Side-chain swaps in a minibinder against a thioredoxin domain-containing protein

The starting design is a 70-residue minibinder that rests two helices against a thioredoxin domain-containing protein. Its first helix follows a helical stretch of the target that exposes a proline and two methionines, and its second reaches from those methionines to a neighboring phenylalanine and proline. All structures and outcomes here are computed rather than measured, with each change in binding reflecting how a structure prediction model rates that variant's interface.

Target sequence: MQIIDATSPEQFQQLLAEHPRVLVDFHKDNCPGCRMLEMSLQRVGAGDAGHGTTLLRVQLEVVGEAFFKGLGLQQTPTLSVFRDGDERARLPGFQSPAQIEAAIGEYLGG

Starting binder sequence: DEEEMAKIVIAYYEAKRAEGGYTDRELAAIIRRILSSFLTEAAIRRVMRRALRKAEDPGVREMVRRYFLN

Backbone model:
Amino acid sequence: MQIIDATSPEQFQQLLAEHPRVLVDFHKDNCPGCRMLEMSLQRVGAGDAGHGTTLLRVQLEVVGEAFFKGLGLQQTPTLSVFRDGDERARLPGFQSPAQIEAAIGEYLGG
Amino acid sequence: DEEEMAKIVIAYYEAKRAEGGYTDRELAAIIRRILSSFLTEAAIRRVMRRALRKAEDPGVREMVRRYFLN
Repeated sequence: MQIIDATSPEQFQQLLAEHPRVLVDFHKDNCPGCRMLEMSLQRVGAGDAGHGTTLLRVQLEVVGEAFFKGLGLQQTPTLSVFRDGDERARLPGFQSPAQIEAAIGEYLGG
Repeated sequence: DEEEMAKIVIAYYEAKRAEGGYTDRELAAIIRRILSSFLTEAAIRRVMRRALRKAEDPGVREMVRRYFLN
């Protein structure tokens, strides 16, 4: 699974256009739940379920609070699923490796 | 590693307790579900023993003792 840390709101939008199958990890510093979600994503990335999917990590401190608010994000972490630039699912809070694999199958399958 | 996991568990409990709306029993159940996603029962006990030794907060220590090491 390719992992990219977004450097700006503009780069984030460009990456969504460039990659057809994307998981977005919206995270911030001092966020224990964010650390737990990263662990789940590492497990998924080490297995076959994450093959062909791009993980795009978007950090509050990098892109800014205004950008998070503009997307309607109400909590961190949030895991979003994008296909061909369209958000197909938004999963707030901790997700287990199994939950992430199920989301890949449901929204990015096929 | 188990040392890092113990630190994350302590921080998670403290953050969720500060939010309010959870009993210690409920938080312990949530934490156990999360840890079971990554760890065997034996590893959970090792992590929680580390958390008990590292925790300065009496609430963390009591939660760990009551729900993970009994």

On the binder's first helix, M5 touches target M39, I8 lies against target R35 and M36, A11 meets target P32, and Y12 covers target P32, G33 and M36. On the second helix, I34 bridges target M36 and F94, while F38 sits among target M39, S40, R43, F94 and P97 and has a backbone hydrogen bond with R43. Every swap below is in the binder, and each variant is compared with the parent sequence, meaning the best design up to that point.

The D1→G variant ranks about level with the parent sequence and is not carried forward. The residue lies in the loop at the binder's N terminus, where neither aspartate nor glycine keeps any contact with the target. The lost negative charge appears to matter little to the interface.

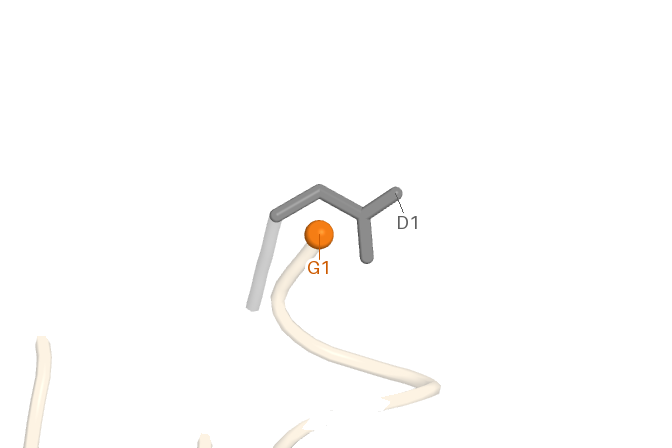
D1→G, with the old side chain in gray and the new one in orange; target residues, blue in the close-ups, are too distant to appear here. Only one of the repeated predictions is pictured each time, with dashes for its possible hydrogen bonds; the text goes by what most predictions agree on, which may be fewer bonds.

F38→T, on the second helix, ranks far lower and is set aside. The phenylalanine ring spans the target surface from M39 to F94 and P97, whereas the threonine variant cannot be placed on the target with confidence. A short, partly polar side chain probably leaves much of this nonpolar patch uncovered.

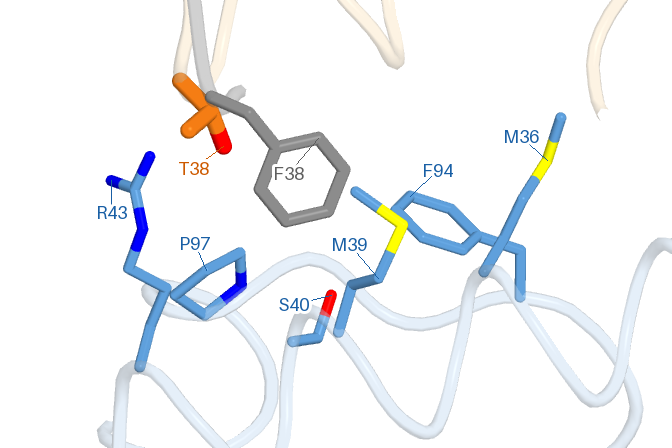
F38→T laid onto the parent's pose, with target M36, M39, S40, R43, F94 and P97.

S37→N is computed to be favorable, and this variant becomes the parent sequence. Serine at this second-helix position only grazes target R43, F94, S96 and P97, while asparagine settles against P97. The somewhat longer side chain may close a small gap beside the proline ring while remaining polar enough to tolerate solvent.

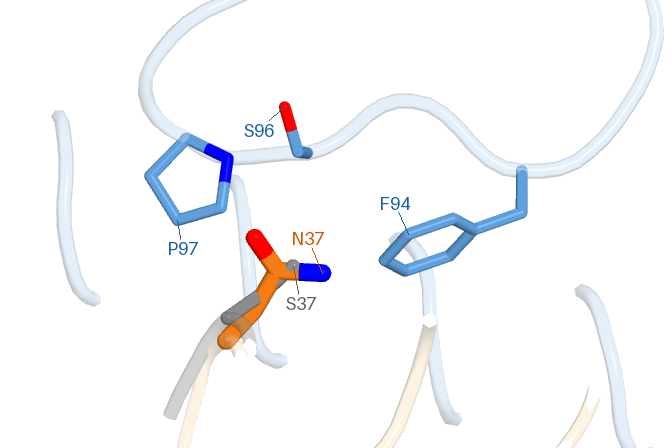
S37→N beside target F94, S96 and P97.

With N37 in place, F38→Y gives a much poorer predicted binder and is dropped. In the parent, the ring contacts target M39, S40, F94 and P97; with tyrosine, no reliable bound arrangement emerges. The two side chains differ only by a hydroxyl, which suggests that the site accommodates extra length or polarity at the ring tip poorly.

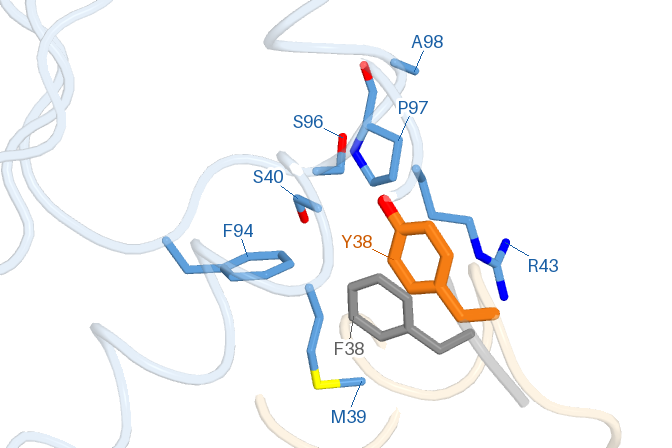
F38→Y superimposed on the parent's pose, with target residues including M39, S40, R43, F94 and P97.

The first-helix swap I8→V ranks lower, so isoleucine stays. Isoleucine lies against target R35 and M36, and valine keeps both neighbors while also touching P32. The contacts alone therefore do not explain the decline, although a side chain with one carbon fewer may fill the space less snugly.

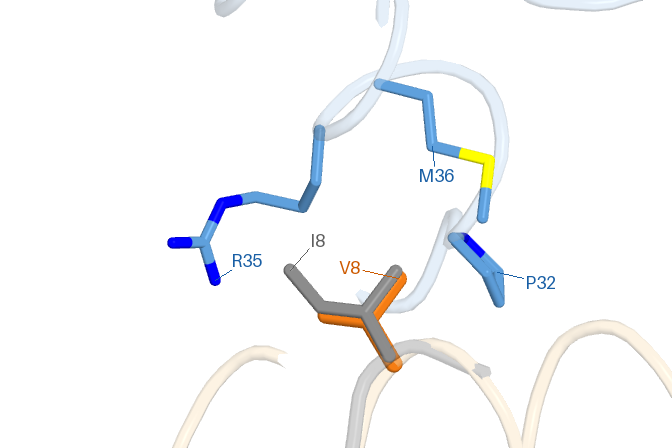
I8→V next to target P32, R35 and M36.

Y12→H is computed to be strongly unfavorable and is not kept. Tyrosine extends from the first helix over target P32, G33 and M36, but the histidine variant's position on the target is uncertain. Proline, glycine and methionine offer a surface suited to a broad aromatic ring, and the smaller, more polar imidazole is likely a poor substitute.

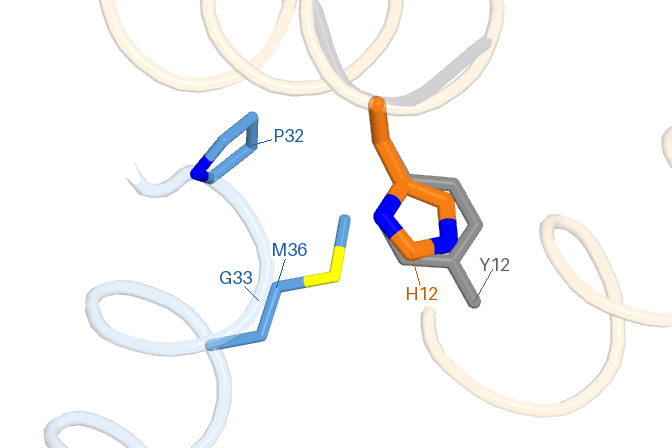
Y12→H overlaid on the parent's pose, with target P32, G33 and M36.

N37→T makes a poorer predicted binder, and the parent sequence retains asparagine. Both residues touch target P97, and threonine adds a backbone hydrogen bond with target R43, so no lost contact accounts for the result. One possibility is that threonine, which branches close to the backbone, is less comfortable in this helix.

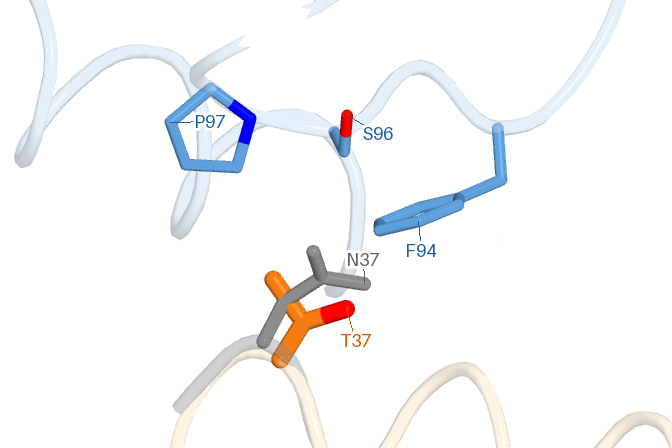
N37→T near target F94, S96 and P97.

The I34→H variant ranks far below the parent sequence and is discarded. Isoleucine on the second helix fits against target M36 and F94, both hydrophobic, whereas histidine yields no dependable model of the complex. A flat, polar ring plausibly matches neither the shape nor the chemistry of that space.

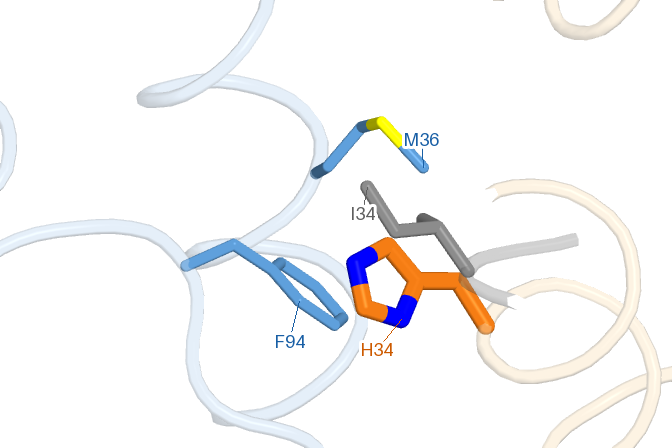
I34→H with target M36 and F94.

F38→T, now made in the sequence carrying N37, again ranks far lower and is rejected. The parent's ring contacts with target M39, S40, F94 and P97 give way to an uncertain placement of the whole binder. The neighboring asparagine evidently cannot compensate for the missing ring.

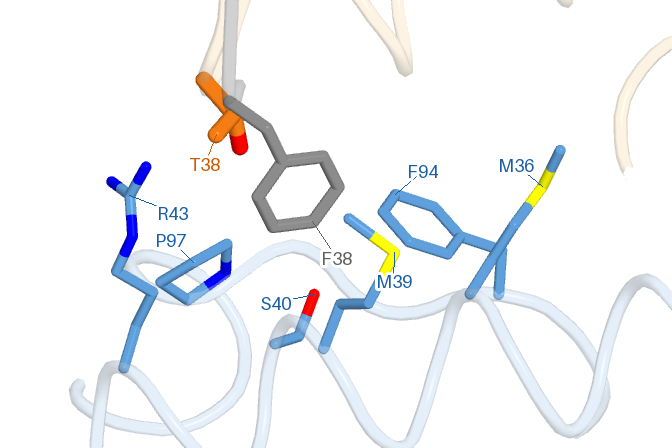
F38→T laid onto the pose of the N37 parent, with target M36, M39, S40, R43, F94 and P97.

A much poorer predicted binder results from N37→M, leaving the parent sequence unchanged. Asparagine rests on target P97, while the methionine variant has no trustworthy pose from which to read contacts. A hydrophobic side chain might seem a natural partner for proline, but this position may favor something more compact and polar.

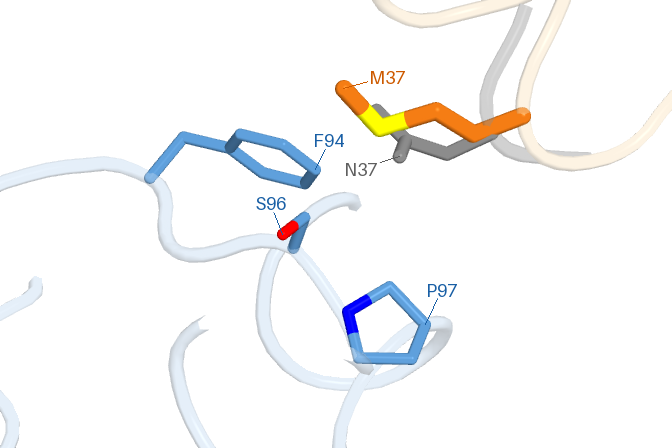
N37→M alongside target F94, S96 and P97.

I34→L is computed to be highly unfavorable, and isoleucine is retained. The parent's contacts with target M36 and F94 cannot be confirmed for leucine, because the variant does not dock convincingly. The two residues have the same size and similar hydrophobicity, so this result and the histidine variant together point to a requirement for isoleucine's particular shape.

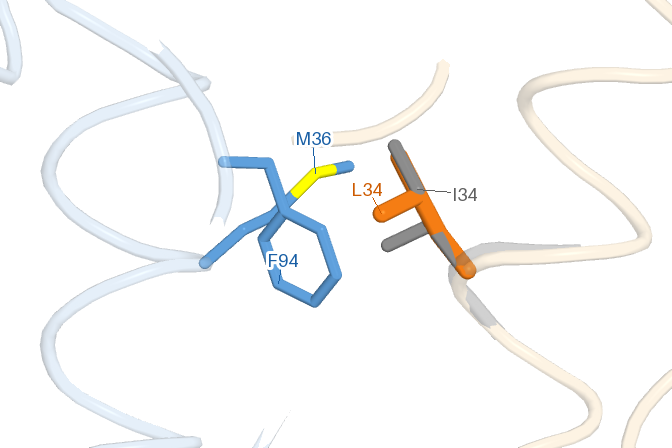
I34→L superimposed on the parent's pose, beside target M36 and F94.

The F38→L variant ranks much lower and is also left behind. Phenylalanine reaches target M39, S40, F94 and P97, but with leucine the binding arrangement is unresolved. Hydrophobicity alone seems insufficient here, perhaps because leucine lacks the reach and flat face of the ring.

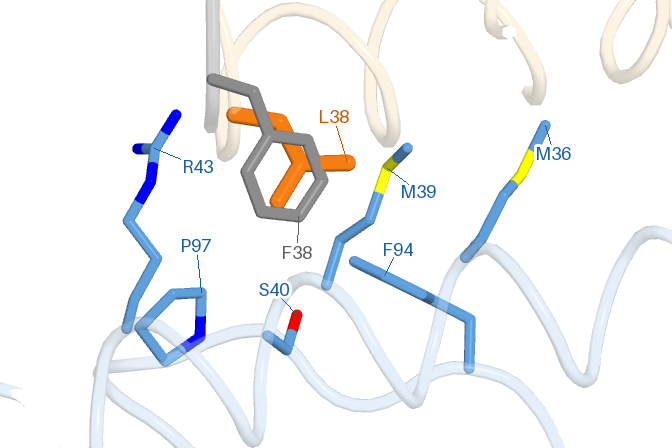
F38→L among target M36, M39, S40, R43, F94 and P97.

A15→E ranks far higher and joins N37 in the parent sequence. Alanine at this first-helix position has no lasting contact with the target, whereas glutamate reaches target P32; elsewhere, binder Y12 loses its contact with target G33. The glutamate's methylene groups may lie against the proline ring while its charged tip stays in water, extending the interface along the helix. No salt bridge is seen, so the gain cannot be assigned to a specific charge pair.

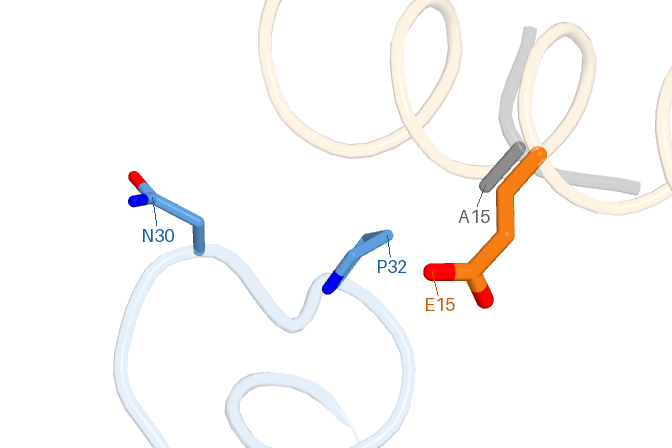
A15→E near target N30 and P32.

Made in this new parent, F38→A is a far poorer predicted binder and is not adopted. Phenylalanine contacts target M39, S40, R43, F94 and P97, while alanine touches only F94, and the binder sits differently on the target. The shift suggests that the ring helps to set the orientation of the whole binder.

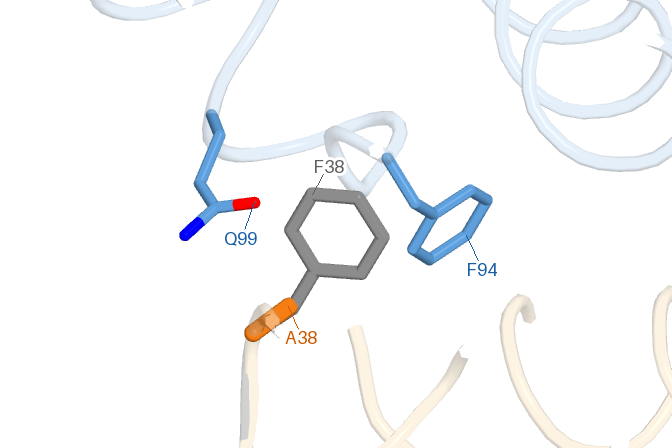
F38→A with the parent binder laid onto the variant's pose, showing target F94 and Q99.

F38→I is computed to be very unfavorable, so phenylalanine remains. In place of the ring's contacts with target M39, S40, R43, F94 and P97, isoleucine gives a complex too uncertain to interpret. As with leucine, a branched aliphatic group appears unable to stand in for the aromatic ring.

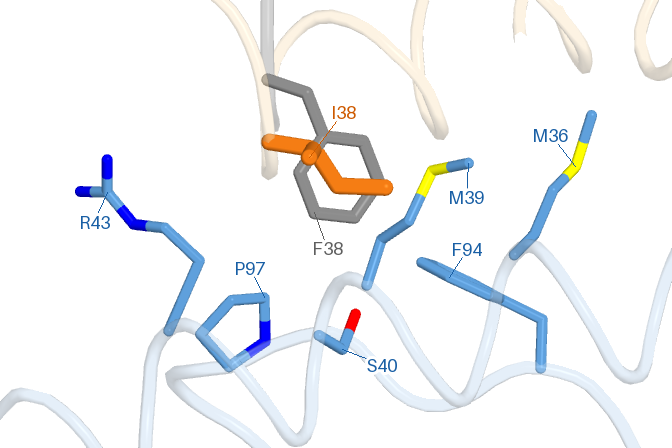
F38→I surrounded by target M36, M39, S40, R43, F94 and P97.

T23→S leaves the ranking essentially unchanged, and the parent sequence keeps threonine. This residue lies in the loop between the binder's first two helices, and neither side chain steadily touches the target. A neutral result is consistent with removing a methyl group away from the interface while keeping the hydroxyl.

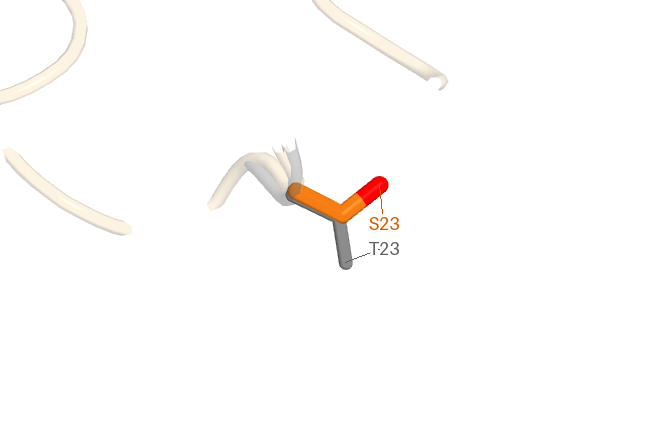
T23→S in a binder loop, with no target residue near enough to be drawn.

F38→Y, this time alongside both E15 and N37, again ranks far lower and is not retained. Here tyrosine keeps the phenylalanine's contacts with target M39, S40, R43, F94 and P97, and adds hydrogen bonds to target S40 and the backbone of target M36. These contacts do not explain the large drop. The cost of fitting the hydroxyl into the site and removing it from water may outweigh the new bonds, a reading that also fits the earlier tyrosine variant.

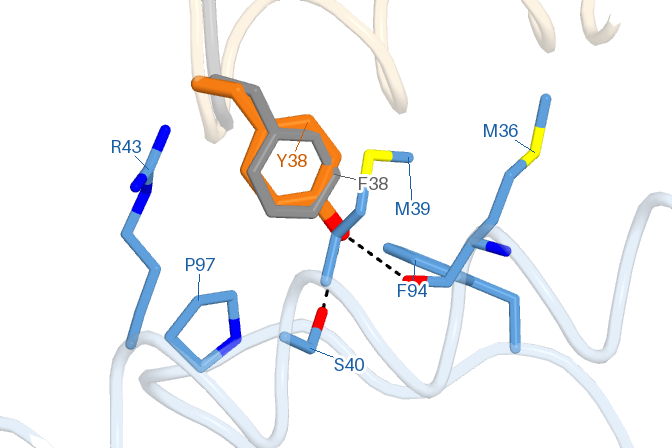
F38→Y in the E15/N37 sequence, with target M36, M39, S40, R43, F94 and P97.

M5→I is computed to be roughly neutral, and methionine stays in the parent sequence. Both side chains sit near the start of the first helix and touch target M39. This contact seems less sensitive to shape than those of binder I34 and F38, at least for these two hydrophobic residues.

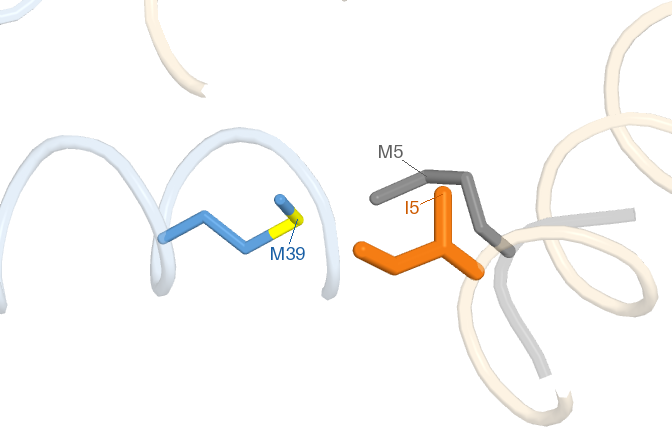
M5→I beside target M39.

The E15→V variant is a much poorer predicted binder, so glutamate is kept. Valine still touches target P32, as glutamate does, but binder I8 loses its own contact with that proline. Simply touching P32 from position 15 is thus not enough. Since alanine and valine both rank far below glutamate, its length, its charge or both may matter, and valine's weaker preference for helices could also disturb the local fit.

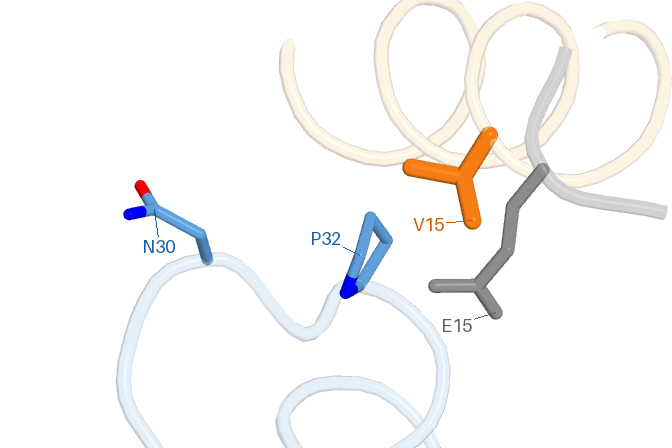
E15→V next to target N30 and P32.

The best design of the series carries A15→E/S37→N. It ranks far higher than the starting design, and its interface is predicted with confidence.

Final binder sequence: DEEEMAKIVIAYYEEKRAEGGYTDRELAAIIRRILSNFLTEAAIRRVMRRALRKAEDPGVREMVRRYFLN

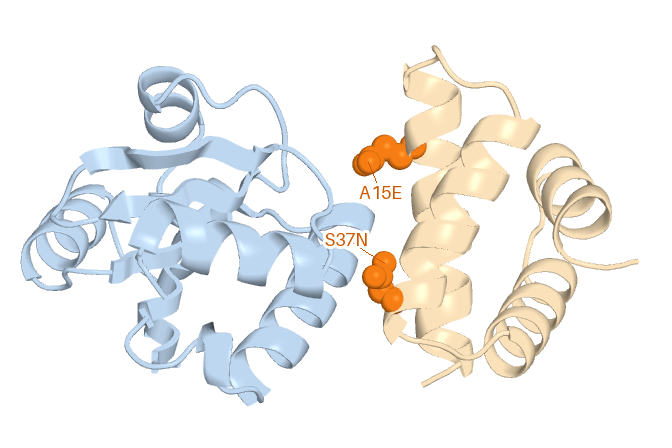
The whole final complex, with the target in pale blue, the binder in pale orange and the changed side chains, E15 and N37, as orange spheres.

Against this target, the predictions favor a binder that covers the largely nonpolar surface formed by target P32, M36, M39, F94 and P97 with closely fitted side chains. On the binder's second helix, position 38 calls for phenylalanine, which contacts target M39, S40, R43, F94 and P97, and position 34 for isoleucine, bridging target M36 and F94. At position 37, asparagine against target P97 is preferred to serine, threonine or methionine, and in the final model it also has a backbone hydrogen bond with target R43.

On the first helix, the favored arrangement surrounds target P32 with binder I8, A11, Y12 and E15, with I8 and Y12 also reaching target M36. Isoleucine is preferred to valine at position 8, tyrosine to histidine at 12, and the long, charged glutamate to alanine or valine at 15; A11 is never varied. Position 5 accepts methionine or isoleucine against target M39, and the loop swaps at 1 and 23 make little difference. The predictions argue against shrinking the central hydrophobic side chains, making them more polar or altering their branching, even through swaps as conservative as I34→L or F38→Y, and against treating an extra modelled hydrogen bond as evidence of a better design.